# Design review: a minibinder against an Ohtaekwangia koreensis response regulator

The target is a response regulator receiver domain-containing protein from Ohtaekwangia koreensis.

Target sequence: MNQSTRHSFGNKLNEYSLHTRPMDHKKKILIADDDEDVLLLLRKILHDNGFEVQCLRNANTIVDGMSEWPDLFILNKEMAVIDGIAICKYPKLHKVASNIPIVMISGVDCQQKAKAAGVDCFIEKPLDTTKLLEAINHCLFVPH

Starting binder sequence: SLQEEVEEEIEAMVEEALESGSSEEEAFPNLFNALFELAKEVPNLPGVDKERLDEAIDEAFDELRRRLERRR

A model of the two together, with the target as the first chain:
Amino acid sequence: MNQSTRHSFGNKLNEYSLHTRPMDHKKKILIADDDEDVLLLLRKILHDNGFEVQCLRNANTIVDGMSEWPDLFILNKEMAVIDGIAICKYPKLHKVASNIPIVMISGVDCQQKAKAAGVDCFIEKPLDTTKLLEAINHCLFVPH
Amino acid sequence: SLQEEVEEEIEAMVEEALESGSSEEEAFPNLFNALFELAKEVPNLPGVDKERLDEAIDEAFDELRRRLERRR
């Protein structure tokens, strides 16, 4: 579909719509993992699937305060300094962020501990792109 | 032992966080950042067991919560 031709004409006729079609309405996903290769892979997968992605190598930004909260967190459990279970406790205490879904990825089965800490979906490594996208869509688009 | 000294430092960090705020939302970031700095040093500390350290860190967050809930 030639988007530029059709939208250009339509926008001129509806300029009093006052920005009724924002250009950036993608869901925003924040990924925390201290493995840069994993961050690069996940950024590409999620960008290719229509998500806006923010990547952090550690969780300090989440705990120190974010200027803008994401629509979903992806947290790796096995982080070198403090693991993802401890990190996810902070958003769940925050008045604004407590309703933001958390997807946890782990190389070991810790689903019960993750659930007790407030994790909404748990994915065991090795990471399956299809299962990841299913979990994200479930958390974002199915009411709980 | 070094293990015990580290665990005592973690307890002190809980006390410092409790002085920094009246709610978990206020105090948690300070405790987290102090524990984060400590945990970065563990690979350089012979005689400190990583699993035992992780348990002490988890307990520190639970203790912070219990202490702040009692103030309510």
């Amino acid at each position: 579909m030639n988007q530029s031709t059709r939208h250009s004409f339509g926008n001129k006729l509806n300029e009093y719509s006052l920005h009724t079609r924002p250009m950036d309405h993608k869901k925003k996903i924040l990924i925390a993992d201290d493995d840069e290769d994993v961050l690069l892979l996940l950024r590409k997968i999620l960008h290719d699937n229509g998500f806006e992605v923010q990547c952090l190598r550690n969780a300090n930004t989440i705990v120190d305060g974010m200027s803008e909260w994401p629509d979903l967190f992806i947290l790796n459990k096995e982080m070198a300094v403090i693991d993802g279970i401890a990190i996810c406790k902070y958003p769940k205490l925050h008045k604004v962020a407590s309703n933001i879904p958390i997807v946890m990825i782990s190389g070991v089965d810790c689903q019960q501990k993750a659930k007790a800490a407030g994790v909404d979906c748990f994915i065991e490594k090795p990471l399956d792109t299809t299962k990841l996208l299913e979990a994200i869509n479930h958390c974002l688009f199915v009411p709980h | 032992s070094l293990q015990e000294e580290v665990e005592e430092e973690i307890e002190a960090m809980v006390e410092e966080a409790l002085e920094s705020g009246s709610s978990e939302e206020e105090a948690f970031p300070n405790l987290f950042n102090a524990l984060f700095e400590l945990a970065k040093e563990v690979p350089n500390l012979p005689g400190v067991d990583k699993e035992r350290l992780d348990e002490a860190i988890d307990e520190a967050f639970d203790e912070l919560r219990r202490r702040l809930e009692r103030r309510r």

All structures and binding outcomes here are predicted by computation, and none has been measured experimentally.

## Helix 2 and the charged side of helix 3

The first candidate combines Glu25Val and Ala39His, both in binder helix 2, and is inferior to the starting design by the score. Originally, Glu25 hydrogen-bonds to and rests against the target's His94, while Ala39 sits against the target's Val81. The candidate cannot be placed reliably on the target, so its new contacts are unknown. Valine has no side-chain hydrogen-bonding group, and histidine may crowd Val81, but the two effects cannot be separated. The starting design remains the parent sequence, the best so far and the basis for further substitutions.

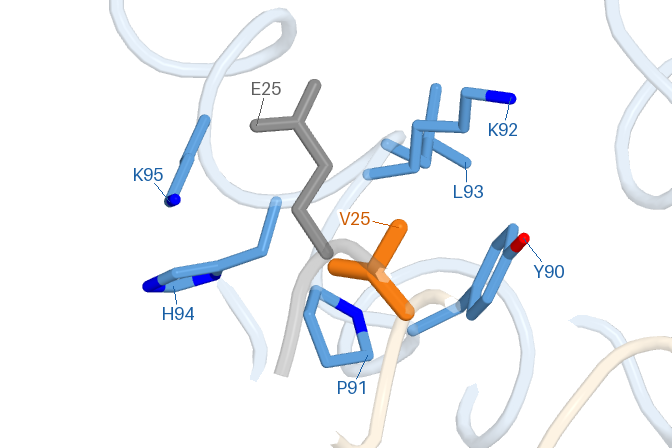
Glu25Val is shown near target residues Tyr90 through Lys95, with the old side chain in gray, the new one in orange and the target's residues in blue. Throughout, dashed lines are the polar contacts of just the one model drawn; a bond that most other predictions lack is treated as absent in the text.

Phe28Met, also in helix 2, is inferior by the score. The phenylalanine lies against the target's Val63, Lys89, Tyr90 and Leu93, whereas the methionine version has no dependable binding arrangement. Both side chains are hydrophobic, which suggests that this patch also values the breadth and rigidity of a ring.

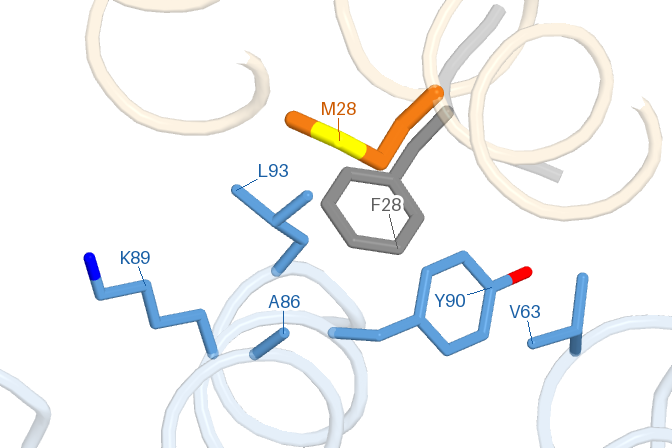
Phe28Met is shown with target residues Val63, Ala86, Lys89, Tyr90 and Leu93.

Pairing Glu25Asp in helix 2 with Asp58Glu in helix 3 gives a candidate that is superior by the score. The shorter Asp25 gives up the target's His94 and has no consistent partner. The longer Glu58 keeps the salt bridge to the target's Lys113 and reaches its Ile85 and Ala86, although it also comes near the negative charge of its Asp83.

The binder shifts as well. Its Glu24 and Phe28 meet the target's Pro91, and Glu24 forms a salt bridge with the target's Lys95. Binder Phe28 and Pro29 leave the target's Val63, and Pro29 draws away from the target's Tyr90. Glutamate's extra methylene may add useful packing, but neither substitution is tested alone. Both enter the parent sequence.

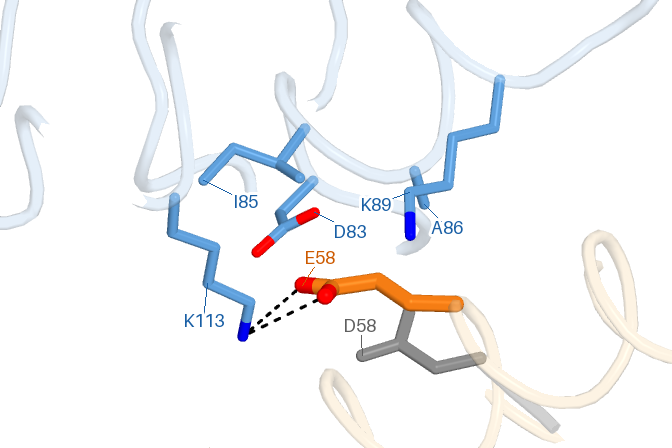
Asp58Glu is shown with target residues Asp83, Ile85, Ala86, Lys89 and Lys113.

With Phe28Ile and Asp54Glu, the design is far inferior by the score. In the parent sequence, Phe28 contacts the target's Tyr90 and Pro91, and Asp54 in helix 3 touches the target's Asp83 despite their like charges. No trustworthy complex emerges for the candidate. Branched isoleucine may fit less well than the ring, or the longer acid may increase repulsion, and the pairing leaves the cause open.

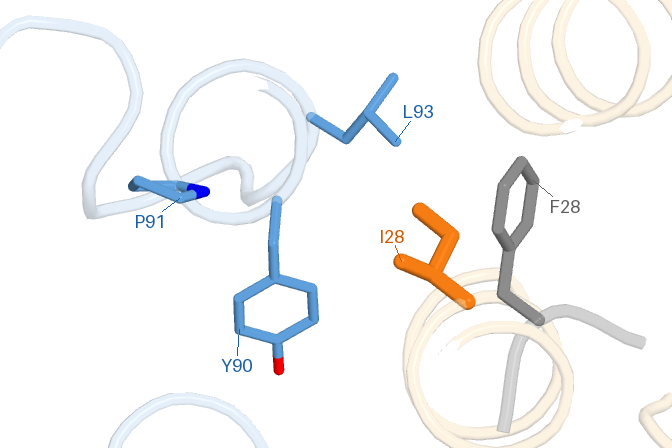
Phe28Ile is shown beside target residues Tyr90, Pro91 and Leu93.

Glu26Arg reverses a charge on helix 2 and is inferior by the score. Glu26 has no persistent contact with the target, and the placement of the arginine variant is uncertain, so the contacts do not explain this result.

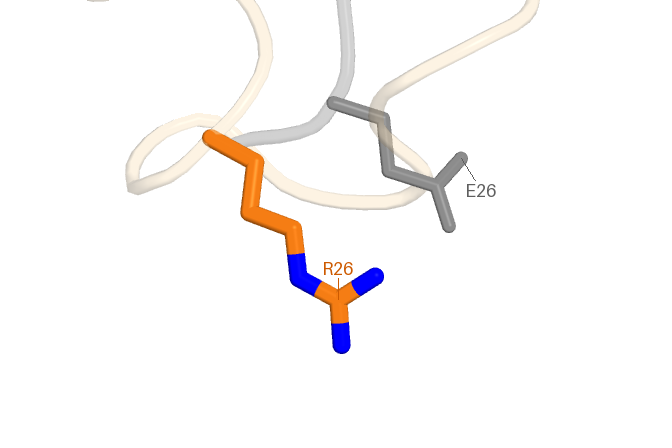
Glu26Arg is shown with no target residue close enough to draw.

## The target surface around Val81 and Ile82

By the score, Lys40Val in helix 2 is far inferior to the parent sequence. Lys40 leans against the target's Val81, and with valine the model finds no convincing way to dock the binder. Lysine has a long hydrocarbon stem beneath its charge, so valine may simply be too short to replace it. Valine is also generally less favorable in a helix.

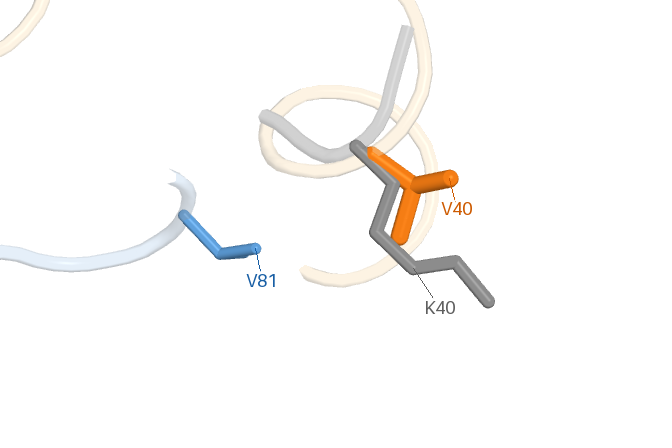
Lys40Val is shown near target Val81, with the variant overlaid on the parent sequence's pose.

Ala39Gly, one position earlier, proves inferior by the score. It removes the methyl group that meets the target's Val81, and the resulting complex is too uncertain to describe. The cost could come from losing that small nonpolar contact, from glycine's tendency to loosen helices, or from both.

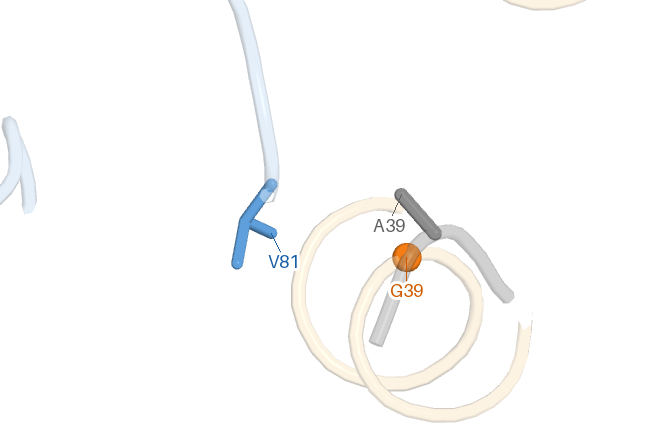
Ala39Gly is shown next to target Val81.

The Phe32Val candidate is far inferior by the score. From the middle of helix 2, Phe32 reaches the target's Val63, Ile82 and Tyr90, while no contacts can be assigned with confidence to valine. A side chain that small probably cannot span these three residues, however hydrophobic it is.

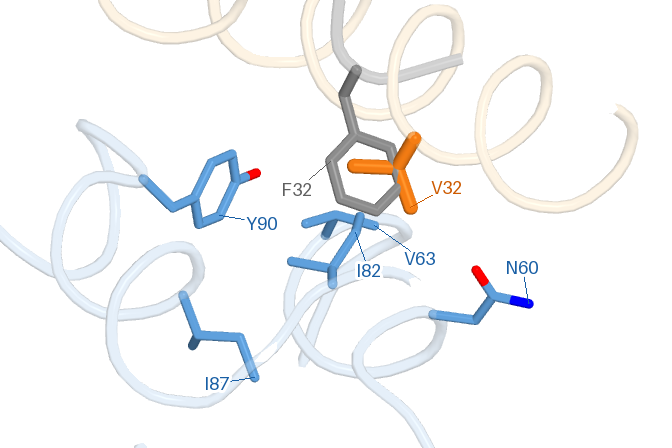
Phe32Val is shown among target residues Asn60, Val63, Ile82, Ile87 and Tyr90.

One helical turn along, Phe36Leu is inferior by a wide margin in the score. Phe36 covers the target's Asn60, Val81 and Ile82, and the leucine variant has no well-defined position on the target. Leucine offers less surface than the ring, a loss that this parent sequence apparently cannot absorb.

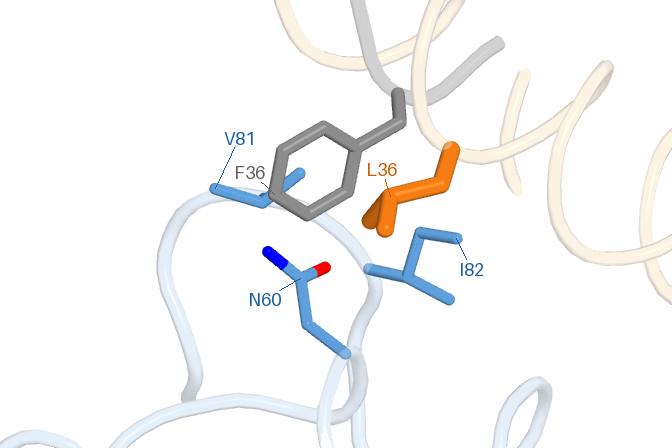
Phe36Leu is shown with target residues Asn60, Val81 and Ile82.

In helix 3, Lys50Trp makes the design far inferior by the score. Lys50 hydrogen-bonds to the backbone of the target's Met79 and Ala80 and lies against Ala80; the tryptophan version cannot be placed with confidence. A flexible chain ending in an ammonium group suits the exposed carbonyls of a loop, and a bulky indole with a single donor is unlikely to reproduce that geometry. The parent sequence still carries only Glu25Asp and Asp58Glu.

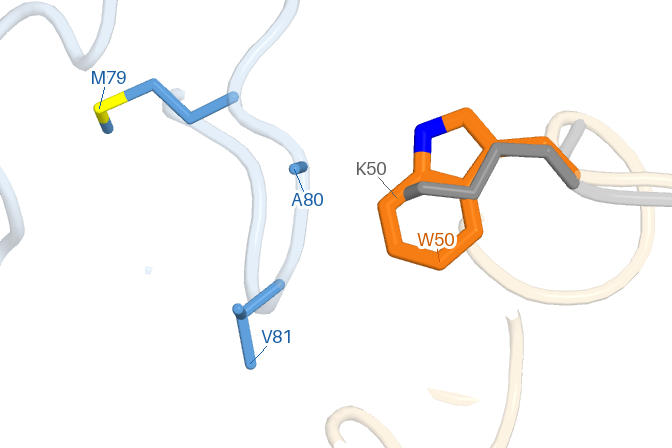
Lys50Trp is shown by target residues Met79, Ala80 and Val81, with the variant overlaid on the parent sequence's pose.

## The Tyr90 patch of the target and helix 1 behind the interface

Pro29Asp in helix 2 is superior by the score. Proline only grazes the target's Tyr90, whereas aspartate hydrogen-bonds to it and forms a salt bridge with the target's Lys92. Elsewhere, binder Phe32 gains the target's Ala59 and Ile87, and binder Phe61 gains its Pro91, while binder Glu24 loses both Pro91 and Lys95. A carboxylate is a natural partner for a tyrosine hydroxyl and a lysine, and removing proline may also make the helix more regular. The substitution is carried forward.

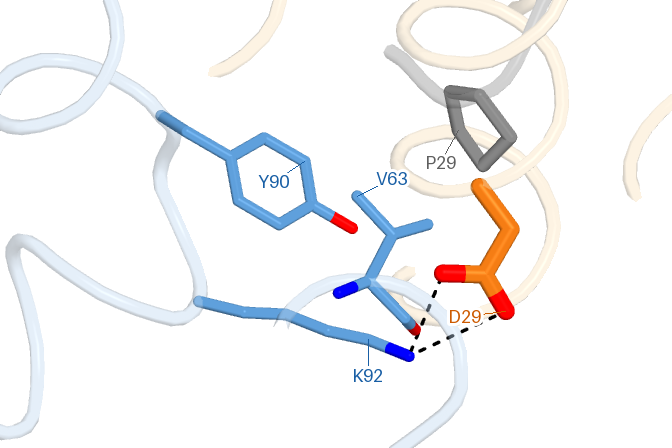
Pro29Asp is shown with target residues Val63, Tyr90 and Lys92.

Met13Ile, in helix 1, also comes out superior by the score. Neither side chain makes a lasting contact with the target, so any effect is presumably indirect, perhaps through how the binder's helices fit together. Binder Glu58 gains a salt bridge to the target's Lys77 and contact with its Asp83, while leaving its Lys89. Two salt bridges disappear, from binder Asp29 to target Lys92 and from binder Glu55 to target Lys113, which suggests that neither is essential. Ile13 joins the parent sequence.

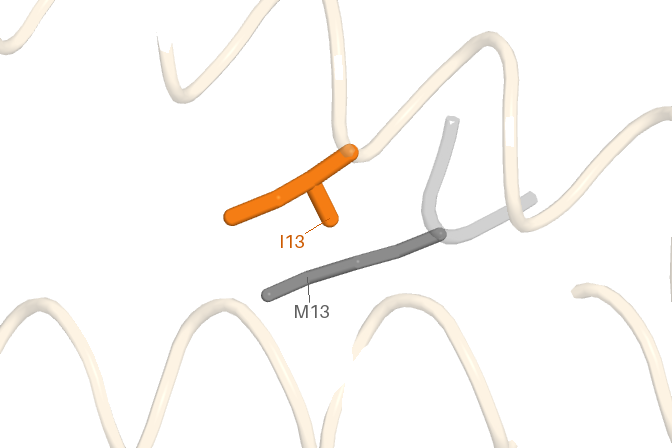
Met13Ile is shown without target residues, since none lies near enough to draw.

## Helices 2 and 3 along the target's Met79 to Tyr90 stretch

Lys50His is far inferior by the score. In the current parent sequence, Lys50 hydrogen-bonds to the target backbone at Met79, Ala80 and Val81 and still rests on Ala80. Histidine yields no credible complex. It is shorter, stiffer and usually uncharged, so together with the tryptophan result it suggests that this loop favors lysine's reach and charged tip.

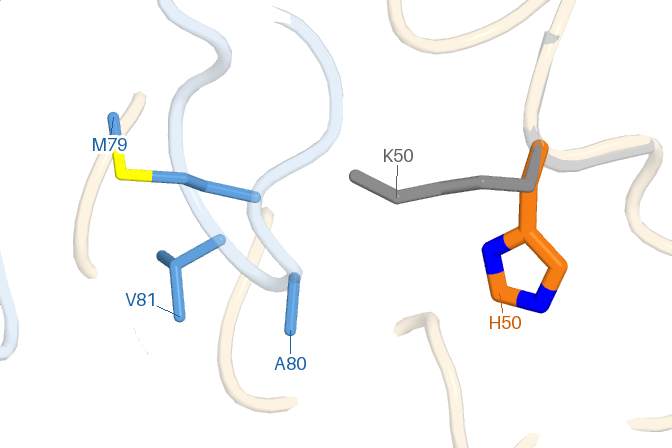
Lys50His is shown with target residues Met79, Ala80 and Val81, the variant being superimposed on the parent sequence's pose.

Together, Lys40Asn and Phe61Thr leave the candidate far inferior by the score. Beforehand, Lys40 touches the target's Val81, and Phe61 in helix 3 lies across the target's Ala86, Lys89 and Tyr90. Afterward, the binder's position is unresolved. Both replacements are smaller, polar residues that probably supply less nonpolar packing, but their shares of the loss are unknown.

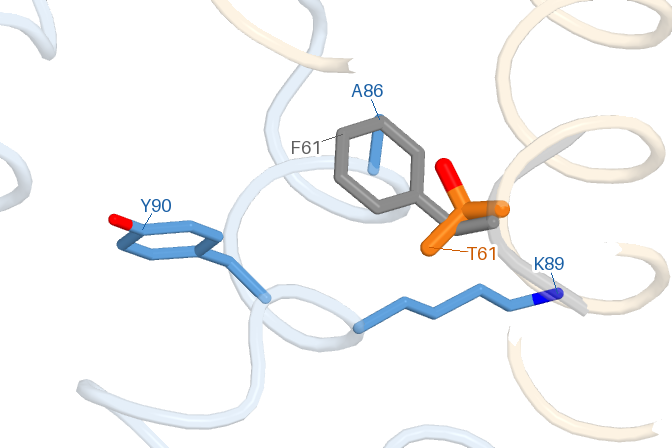
Phe61Thr is shown near target residues Ala86, Lys89 and Tyr90, with the variant overlaid on the parent sequence's pose.

Phe36Leu returns alongside Ile57Asn in helix 3, and the pair is superior by the score. Where Phe36 sits firmly against the target's Asn60, Val81 and Ile82, Leu36 only brushes them. Ile57 contacts the target's Ile82, while Asn57 just skims its Val81, Ile82 and Ala86. Binder Lys40 also loses contact with Val81.

These lighter contacts do not explain the gain. Since Phe36Leu alone is far inferior in an earlier parent sequence, its effect seems to depend on context, which now includes Asp29 and Ile13 as well as Asn57. Both substitutions are kept.

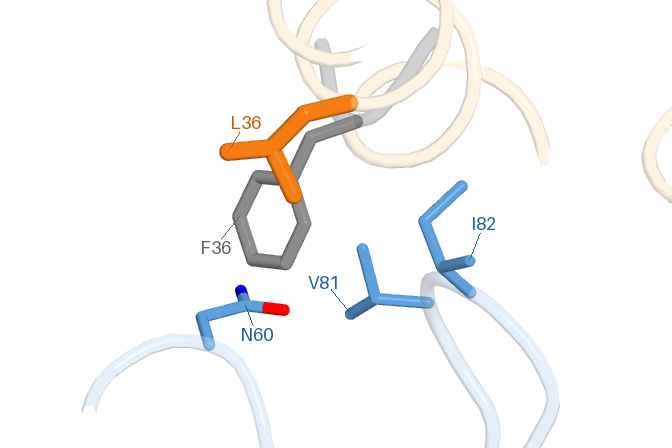
Phe36Leu is shown facing target residues Asn60, Val81 and Ile82.

## Helix 2 from the target's Asp64 to its His94

The combination of Phe32Met and Asn33Arg is inferior by the score. Met32 retains the ring's contacts with the target's Val63, Ile87 and Tyr90 but loses its Asn60. Asn33 has no regular partner, whereas Arg33 lies against Val63 and forms a salt bridge with the target's Asp64. Binder Leu36 also settles onto the target's Ala59, Asn60 and Ile82. Added contacts evidently do not guarantee a better design. Losing the ring may outweigh them, or the arginine may carry a cost of its own.

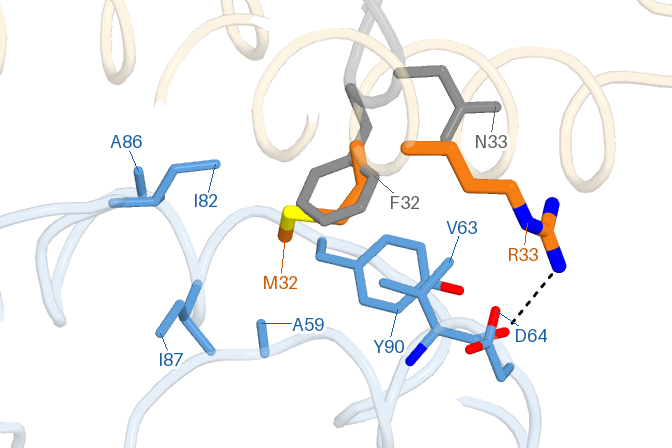
Phe32Met and Asn33Arg are shown with target residues including Val63, Asp64, Ile87 and Tyr90.

When Asn33Arg is paired with Ala39Ser instead, the result is far inferior by the score. Arg33 again meets the target's Val63 and Asp64, and Ser39 touches the target's Ile82 as well as the Val81 that alanine contacts. Binder Asp25 trades its salt bridge with the target's Lys95 for contact with His94, and binder Phe28 moves from the target's Pro91 to Leu93. Binder Asp29 gains packing against the target's Tyr90, while binder Phe32 loses the target's Asn60.

A hydroxyl may be poorly suited to two nonpolar neighbors, and arginine may pull helix 2 away from a better arrangement. Neither substitution is isolated, so both explanations remain tentative.

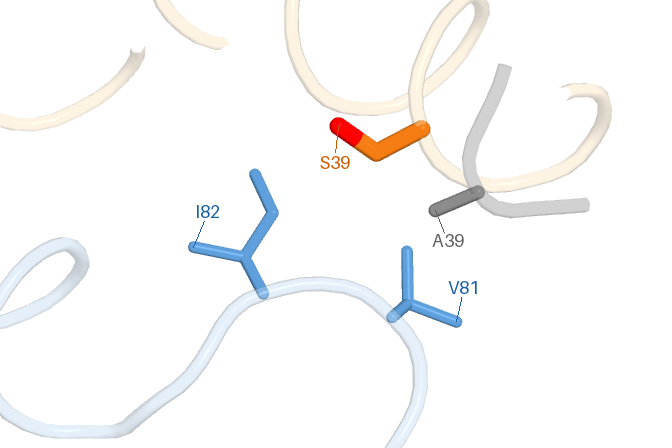
Ala39Ser is shown beside target residues Val81 and Ile82.

On its own, Phe28Ile is inferior to the parent sequence by the score. Phenylalanine contacts the target's Tyr90 and Pro91, while isoleucine keeps Tyr90 and exchanges Pro91 for Leu93 and His94 as the binder shifts. Binder Asp25 now hydrogen-bonds to and rests on the target's His94 but loses its salt bridge to Lys95. Binder Asp29 moves against Tyr90, and binder Phe32 loses the target's Asn60 and Ile87. As with methionine at this position, hydrophobicity alone seems insufficient, and the ring may help seat the rest of helix 2.

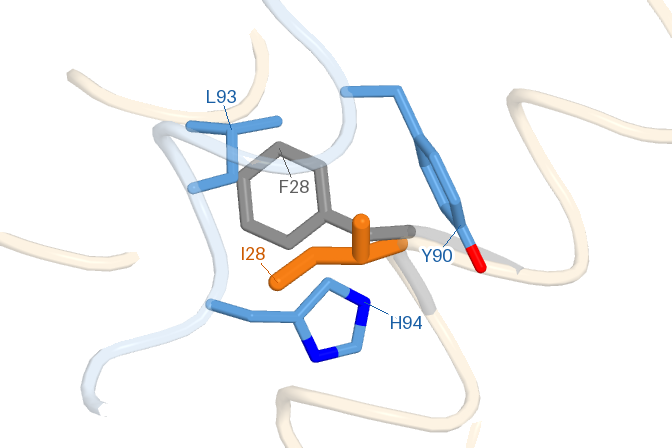
Phe28Ile is shown with target residues Tyr90, Leu93 and His94, with the old binder overlaid on the new pose.

## The whole interface

The best design overall carries Met13Ile, Glu25Asp, Pro29Asp, Phe36Leu, Ile57Asn and Asp58Glu. It is far superior to the starting design by the score, and its interface is predicted with confidence.

Final binder sequence: SLQEEVEEEIEAIVEEALESGSSEDEAFDNLFNALLELAKEVPNLPGVDKERLDEANEEAFDELRRRLERRR

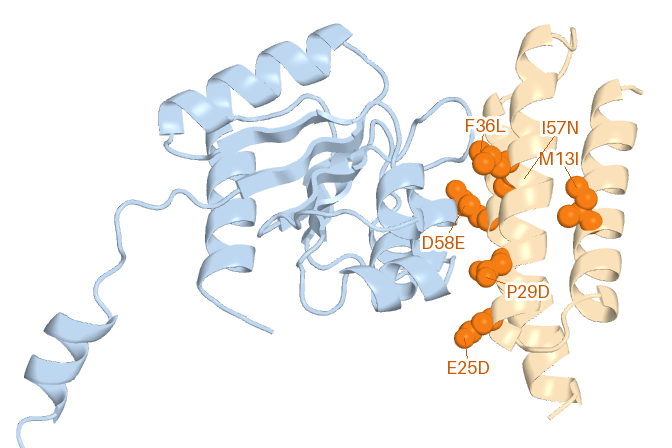
The final complex is shown with the target in pale blue, the binder in pale orange and the side chains that differ from the start as orange spheres.

The predictions favor a binder with three aromatic rings gathered around the target's Tyr90. Phe28 also covers the target's Pro91, Phe32 reaches its Asn60, Val63 and Ile87, and Phe61 lies on its Ala86 and Lys89. Single substitutions support the rings at 28 and 32, while the evidence for 61 comes from a paired change. At the target's Met79 to Val81 loop, the predictions favor lysine at binder position 50 for backbone hydrogen bonds and a small, nonpolar alanine at 39.

Around this center, the favored binder presents acidic side chains. Asp29 hydrogen-bonds to the target's Tyr90, Asp25 pairs with its Lys95, Glu58 with its Lys77 and Lys113, and Asp62 with its Lys89. Binder Asp54 and Glu58 both remain near the target's Asp83, and whether relieving that like-charge contact would help is untested. Isoleucine is preferred to methionine at binder position 13, away from the target, and Leu36 and Asn57 are supported only as a pair.

For predicted binding, the changes to avoid are replacing the three central rings with smaller or more flexible side chains, putting a ring in place of Lys50, and changing Ala39. Both candidates that shorten Lys40 are far inferior, so lysine remains the safer choice even though its contact is absent from the final model. Arginine at 33 also deserves caution: it makes a plausible salt bridge to the target's Asp64, yet both candidates carrying it are inferior by the score.